# A nanobody against translation initiation factor IF-1

How do you cover a protein surface where charged and greasy side chains sit side by side? Burying a hydrocarbon pays, but burying a carboxylate costs energy unless something replaces its water. That was the problem for a nanobody directed at the strands and loops of translation initiation factor IF-1.

Here is the target: MAKKDGAIEVEGRVVEPLPNAMFRIELENGHKVLAHISGKMRQHYIRILPEDRVVVELSPYDLSRGRIVYRYK

And here is the starting nanobody: QVQLVESGGGLVQAGGSLRLSCAASGSTSNLHSMGWYRQAPGKQRELVAVIYVGGFALYADSVEGRSTISSDNAKNTVYLQLSSLKPEDTAVYYCNARVRINPVRYKYPNYWGQGTQVTVSS

Every structure and outcome you will meet was computed, so these are predictions of binding, not measurements. Numbering runs sequentially along each chain, with no antibody scheme. Substitutions are always in the nanobody, and I will label target residues as such. Each round started from the baseline, the best design up to that point.

## CDR3 and the acidic side chains

We begin with R98→Y and R105→Q in CDR3. R98 formed a salt bridge with target E28, while R105 only grazed target Y70. Versus the baseline, the variant was predicted to be a far weaker binder. It had no reliable pose. Losing the salt bridge is a plausible cause, though the two substitutions were not separated.

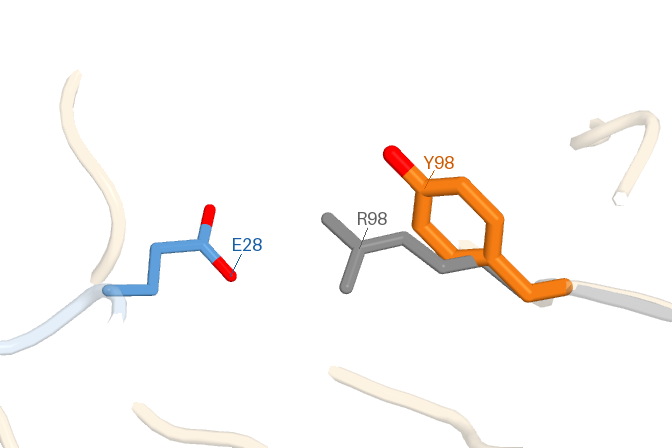
R98→Y laid onto the earlier pose near target E28, with the old side chain gray, the new one orange and the target blue. These views use one predicted model apiece and draw its polar contacts as dashes; the text goes by what most predictions agree on, which may be fewer bonds.

Round two was Y108→A, removing a CDR3 ring that hydrogen-bonded to target E9 and packed against target E11. This rendered the nanobody less sticky in the prediction. The pose shifted, A108 settled against target Y72, and H32 lost its bond to the target's E9 backbone. Y52 gained contacts, but apparently too little to make up for the ring.

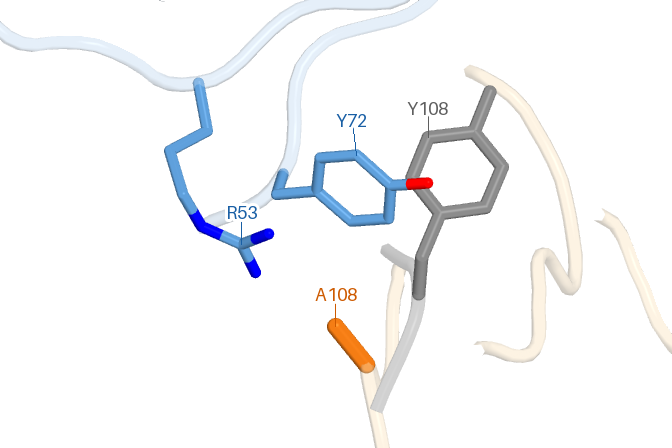
Y108→A near target R53 and Y72, with the old binder laid onto the new pose.

## CDR2 and the hydrophobic patch

Next came L58→F, at a CDR2 leucine resting on target L27 and N29. In its presence, predicted binding was sharply diminished. No dependable pose emerged, suggesting that this spot cannot easily fit an aromatic ring.

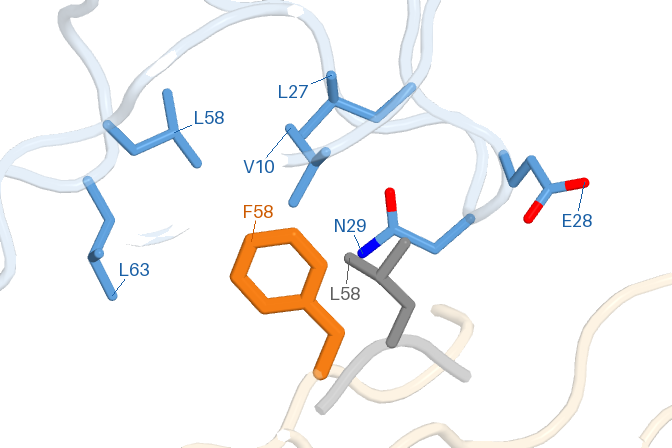
L58→F beside target L27, E28 and N29.

Round four combined F56→L, L58→I and Y106→D. In CDR2, F56 covered target I8, V10, L58 and L63, and the nanobody's own L58 met target L27 and N29. In CDR3, Y106 lay on target E9, V55, V69 and Y70, with a backbone bond to target Y72. The variant was computed to be much the weaker binder. Its placement was uncertain; shrinking F56 and putting a carboxylate near target E9 are both suspects.

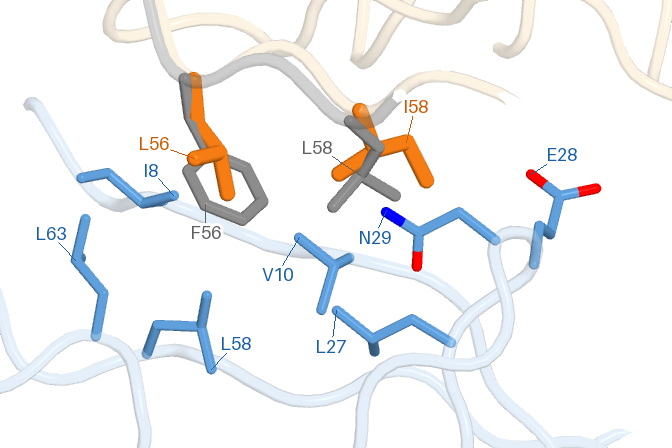
F56→L and L58→I near target I8, V10, L27, N29, L58 and L63.

Then came Y52→F, R100→K and Y106→I. Y52 in CDR2 packed on target V10, R100 in CDR3 paired with target E9, and Y106 covered the patch just described. Together these made the modelled nanobody far less sticky. There was no trustworthy pose, and although Y106 had the most packing to lose, we cannot single it out.

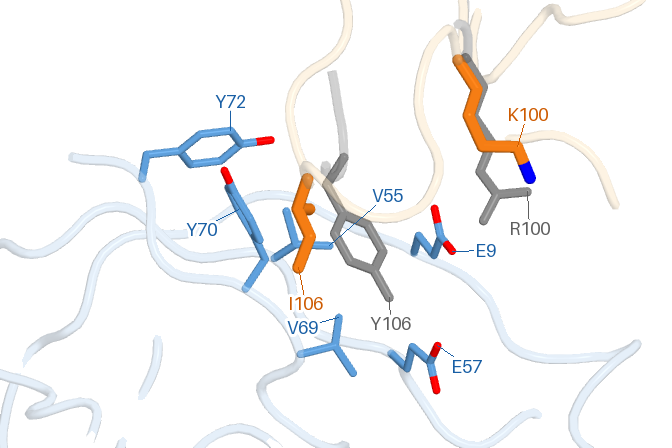
Y106→I and R100→K laid onto the earlier pose near target E9, V55, V69 and Y70.

## The loops around target E9

Round six was H32→R in CDR1, where histidine packed against target E9 and hydrogen-bonded to its backbone. With this substitution, predicted binding was enhanced. In a shifted pose, arginine formed a salt bridge with target E9 and reached the backbone of target D5 and A7. Its length and positive charge probably suited this acidic stretch, even though Y106 lost packing. R32 joined the baseline.

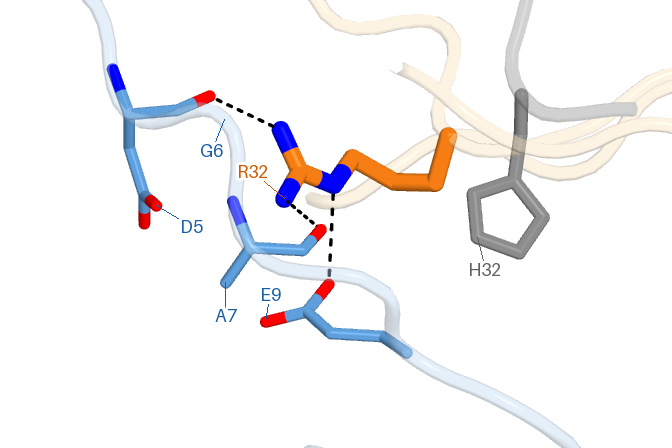
H32→R with target D5, G6, A7 and E9.

Round seven took Y59→N in CDR2, with K107→R and N110→Q in CDR3. The old residues only brushed the target, at N29, at Y70, and at E11 and Y72, respectively. Against the new baseline, this was predicted to be a far weaker binder. N59 made a backbone bond to target N29, the other two held no lasting contact, and contacts elsewhere were reshuffled. None of that clearly explains so large a drop.

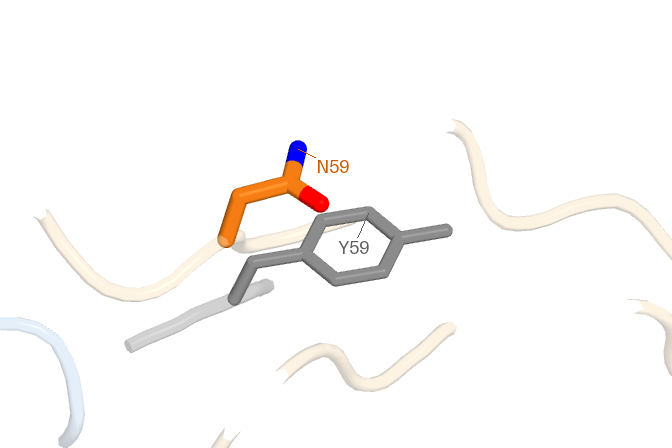
Y59→N, with no target residue close enough to draw.

Next were R98→G and Y106→V. By now R98 bonded to the target's E9 backbone and paired with target E11, while Y106 merely skimmed target V69 and Y70. The pair left the nanobody much less sticky in the calculation. No convincing pose remained, perhaps because glycine both removed the charge and loosened CDR3.

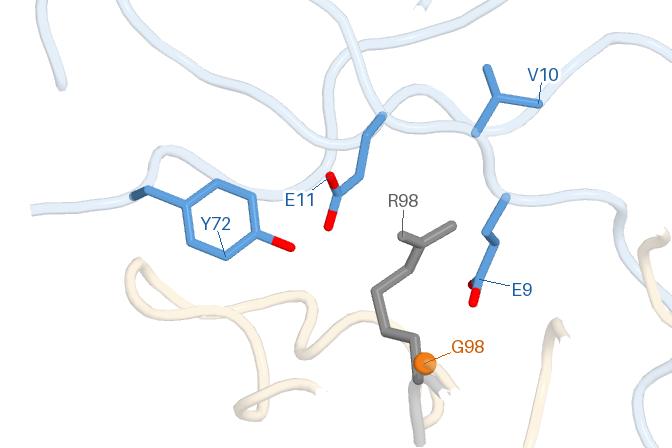
R98→G laid onto the earlier pose near target E9, V10, E11 and Y72.

Round nine put V50→D, Y52→F and L58→P into CDR2. V50 grazed target E28, Y52 lay along target I8, E9 and V10, and L58 rested on target L27 and N29. In their presence, modelled binding fell steeply. The pose was unresolved. Aspartate might repel target E28, and proline might distort the nanobody's backbone.

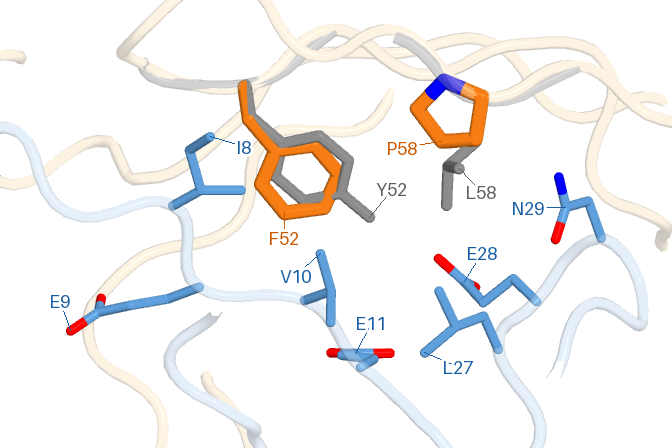
Y52→F and L58→P laid onto the earlier pose near target I8, V10, L27 and N29.

## The target's N-terminal segment and its neighbors

Round ten paired G54→R with R100→K. G54 in CDR2 had no steady contact, whereas R100 bridged to target D5 and E9. Versus the baseline, this variant was predicted to be the stronger binder. R54 packed on target I8 and hydrogen-bonded to the target's G6 backbone, K100 kept the bridge to target E9, and the shifted pose brought R32 to target E11. The added reach at 54 may have helped, but it was not tested alone. Both substitutions were carried forward.

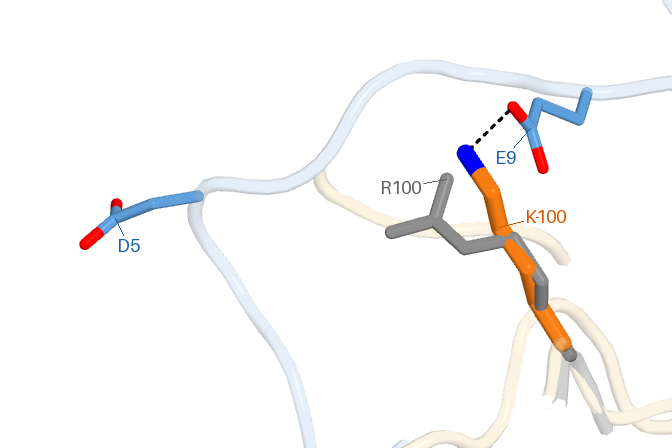
R100→K with target D5 and E9.

Then came V53→S and R54→G in CDR2. Both old residues packed on target I8, and R54 also held the target's G6 backbone. These rendered the nanobody far less sticky in the prediction. S53 only skimmed target D5 and I8, and G54 just brushed target M1. Uncovering that isoleucine and losing the backbone bond probably contributed.

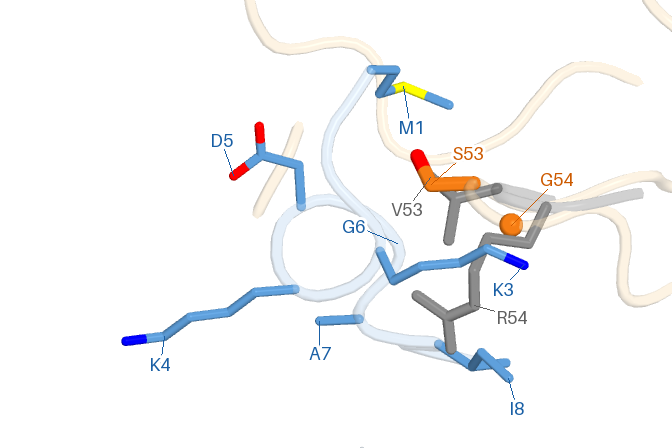
V53→S and R54→G along the target segment from M1 to I8.

Round twelve was Y52→L and Y108→F. Y52 still lay along target I8, E9 and V10, and Y108 now packed on target V55 and Y70. With both replaced, computed binding was greatly diminished. Without a reliable pose, we cannot tell whether the ring at 52 or either hydroxyl mattered.

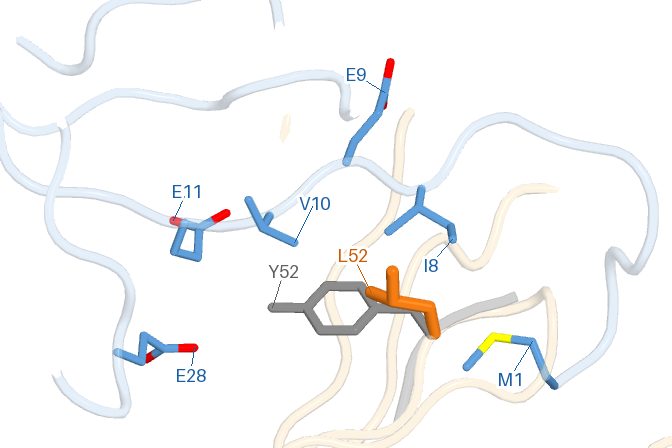
Y52→L laid onto the earlier pose near target I8, E9 and V10.

Next came R32→N and S33→F in CDR1, with F56→I in CDR2. R32 bridged target E9 and E11, S33 grazed target M1, and F56 covered target I8, L58 and L63. The variant was predicted to bind far more weakly than the baseline. It found no settled pose. Asparagine cannot form those salt bridges, though either companion could share the blame.

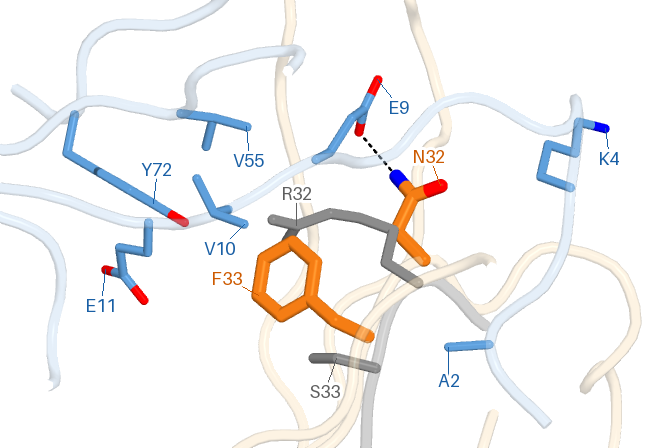
R32→N and S33→F near target E9, E11 and V55.

## The glutamates and the flanking patches

Round fourteen changed CDR3 with R98→M, Y106→F and Y108→N. R98 paired with target E11 and E28, Y106 brushed target Y70, and Y108 packed on target V55 and Y70. The trio made the modelled nanobody much less sticky. No credible pose appeared. Methionine offers length without charge, and asparagine lacks a ring, so both ion pairing and packing may have suffered.

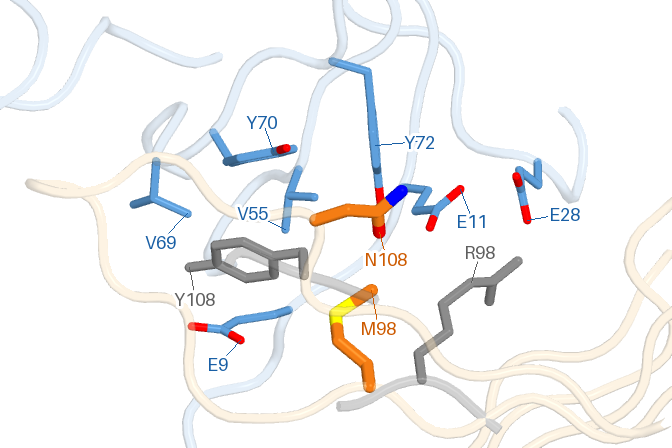
Y108→N and R98→M near target E11, E28, V55 and Y70.

Round fifteen returned to CDR2 with V53→M and F56→I, both at residues touching target I8, with F56 also reaching target L58 and L63. In their presence, predicted binding dropped sharply. The pose was again uncertain. Methionine may have crowded the site, or isoleucine may have covered too little of it.

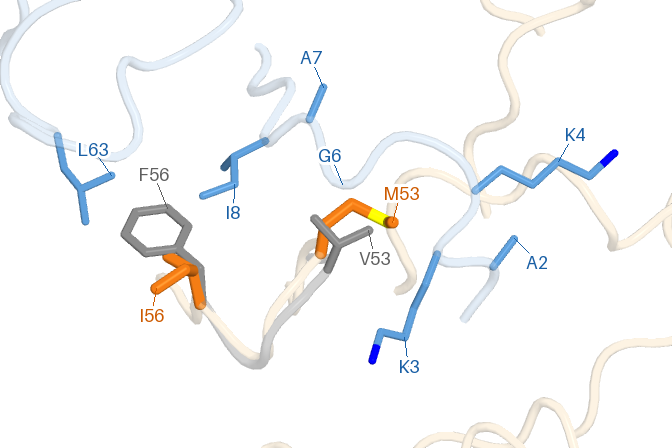
V53→M and F56→I near target G6, A7, I8 and L63.

Then came S33→E in CDR1 and Y59→K in CDR2, at residues that only grazed target M1 and N29, respectively. Versus the baseline, this was computed to be a far weaker binder. K59 made a backbone bond to target N29, but E33 sat close to target E28. Repulsion between the carboxylates is a likely contributor.

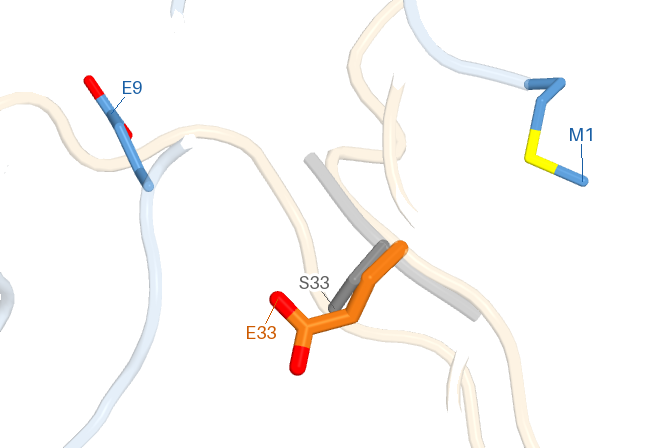
S33→E with target M1 and E9.

## CDR2 along target I8

Round seventeen combined V53→A, A57→T and L58→I. V53 packed on target I8, A57 had no steady contact, and L58 met target L27 and N29. These rendered the nanobody stickier in the prediction. A53 packed on target G6 and I8, T57 stayed clear, and I58 kept target N29. Meanwhile R54 gained a backbone-to-backbone bond with target K3 and packing on target D5 and P60. A smaller residue at 53 may have let the target's tail approach, though no substitution was isolated. All three entered the baseline.

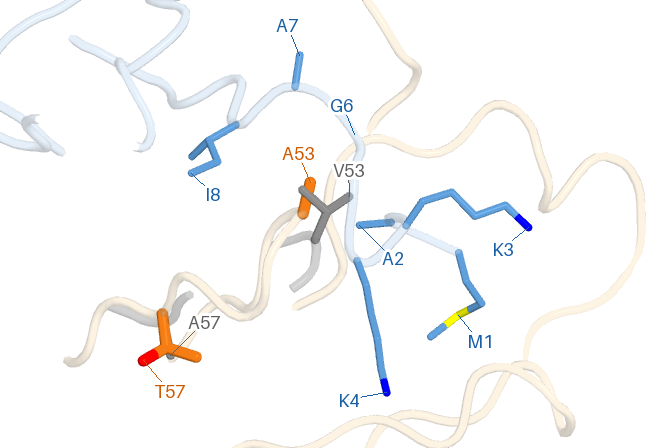
V53→A and A57→T beside the target segment from M1 to I8.

Round eighteen was F56→H, at the ring covering target I8, V10, L58 and L63. With histidine there, predicted binding was greatly diminished. No dependable pose survived, suggesting that a smaller, polar ring is a poor match for this hydrocarbon patch.

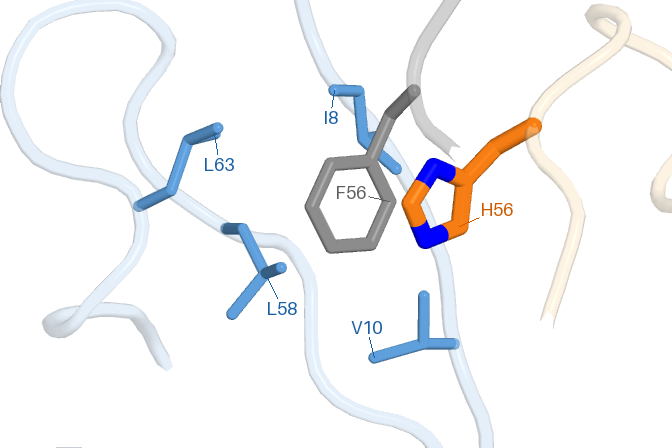
F56→H against target I8, V10, L58 and L63.

Round nineteen brought Y52→F, I101→P and K107→R. Y52 lay along target I8, E9 and V10. In CDR3, I101 made a backbone bond to target E9 and packed on target E9, V55, V69 and Y70, while K107 had no steady contact. The variant was predicted to be far weaker than the baseline. It had no reliable pose. Proline lacks a backbone NH and restricts the loop, which makes it a suspect, but Y52→F was never tested alone.

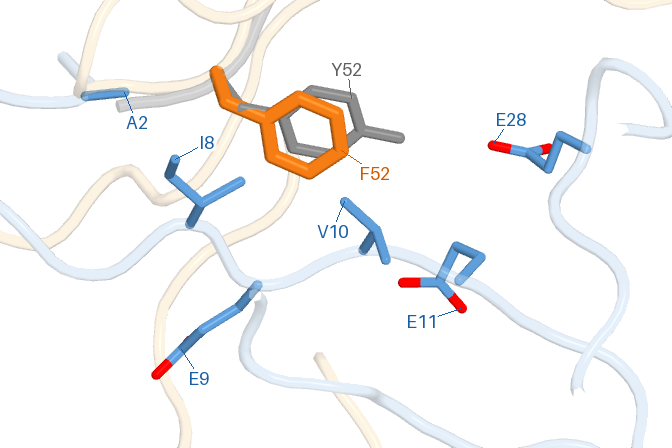
Y52→F laid onto the earlier pose near target I8, E9, V10 and E11.

## What this surface asks for

The best design came from round seventeen and carried H32→R, V53→A, G54→R, A57→T, L58→I and R100→K. It was predicted to bind far better than the start, with a confidently modelled interface.

Here is its sequence: QVQLVESGGGLVQAGGSLRLSCAASGSTSNLRSMGWYRQAPGKQRELVAVIYARGFTIYADSVEGRSTISSDNAKNTVYLQLSSLKPEDTAVYYCNARVKINPVRYKYPNYWGQGTQVTVSS

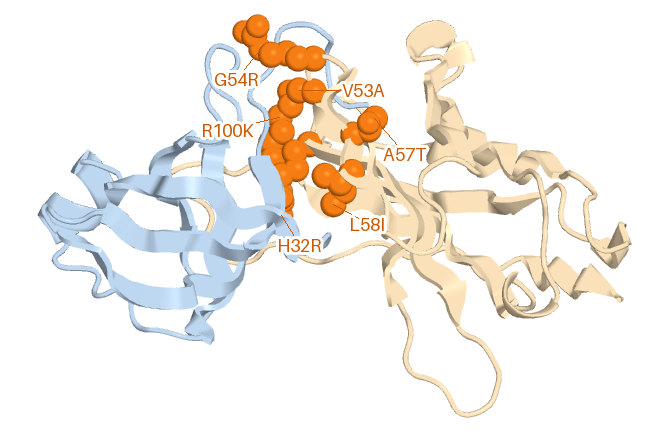
The whole final complex, with the target pale blue, the nanobody pale orange and the changed side chains as orange spheres.

The predictions favor positive charge facing the target's glutamates, with R32 at target E9 and E11, and R98 at target E11 and E28. They favor hydrophobic cover alongside, with F56 over target I8, V10, L58 and L63, and I101 over target V55, V69 and Y70. Tyrosines at 52 and 108 look worth keeping, as does an aliphatic residue at 58. Along the target's N-terminal segment, the preferred combination was a small alanine at 53 and a long arginine at 54.

They disfavor an aromatic ring at 58 and a polar ring at 56. More tentatively, since those substitutions came in groups, they argue against removing the arginines, putting proline at contact positions, or placing new carboxylates near the target's glutamates.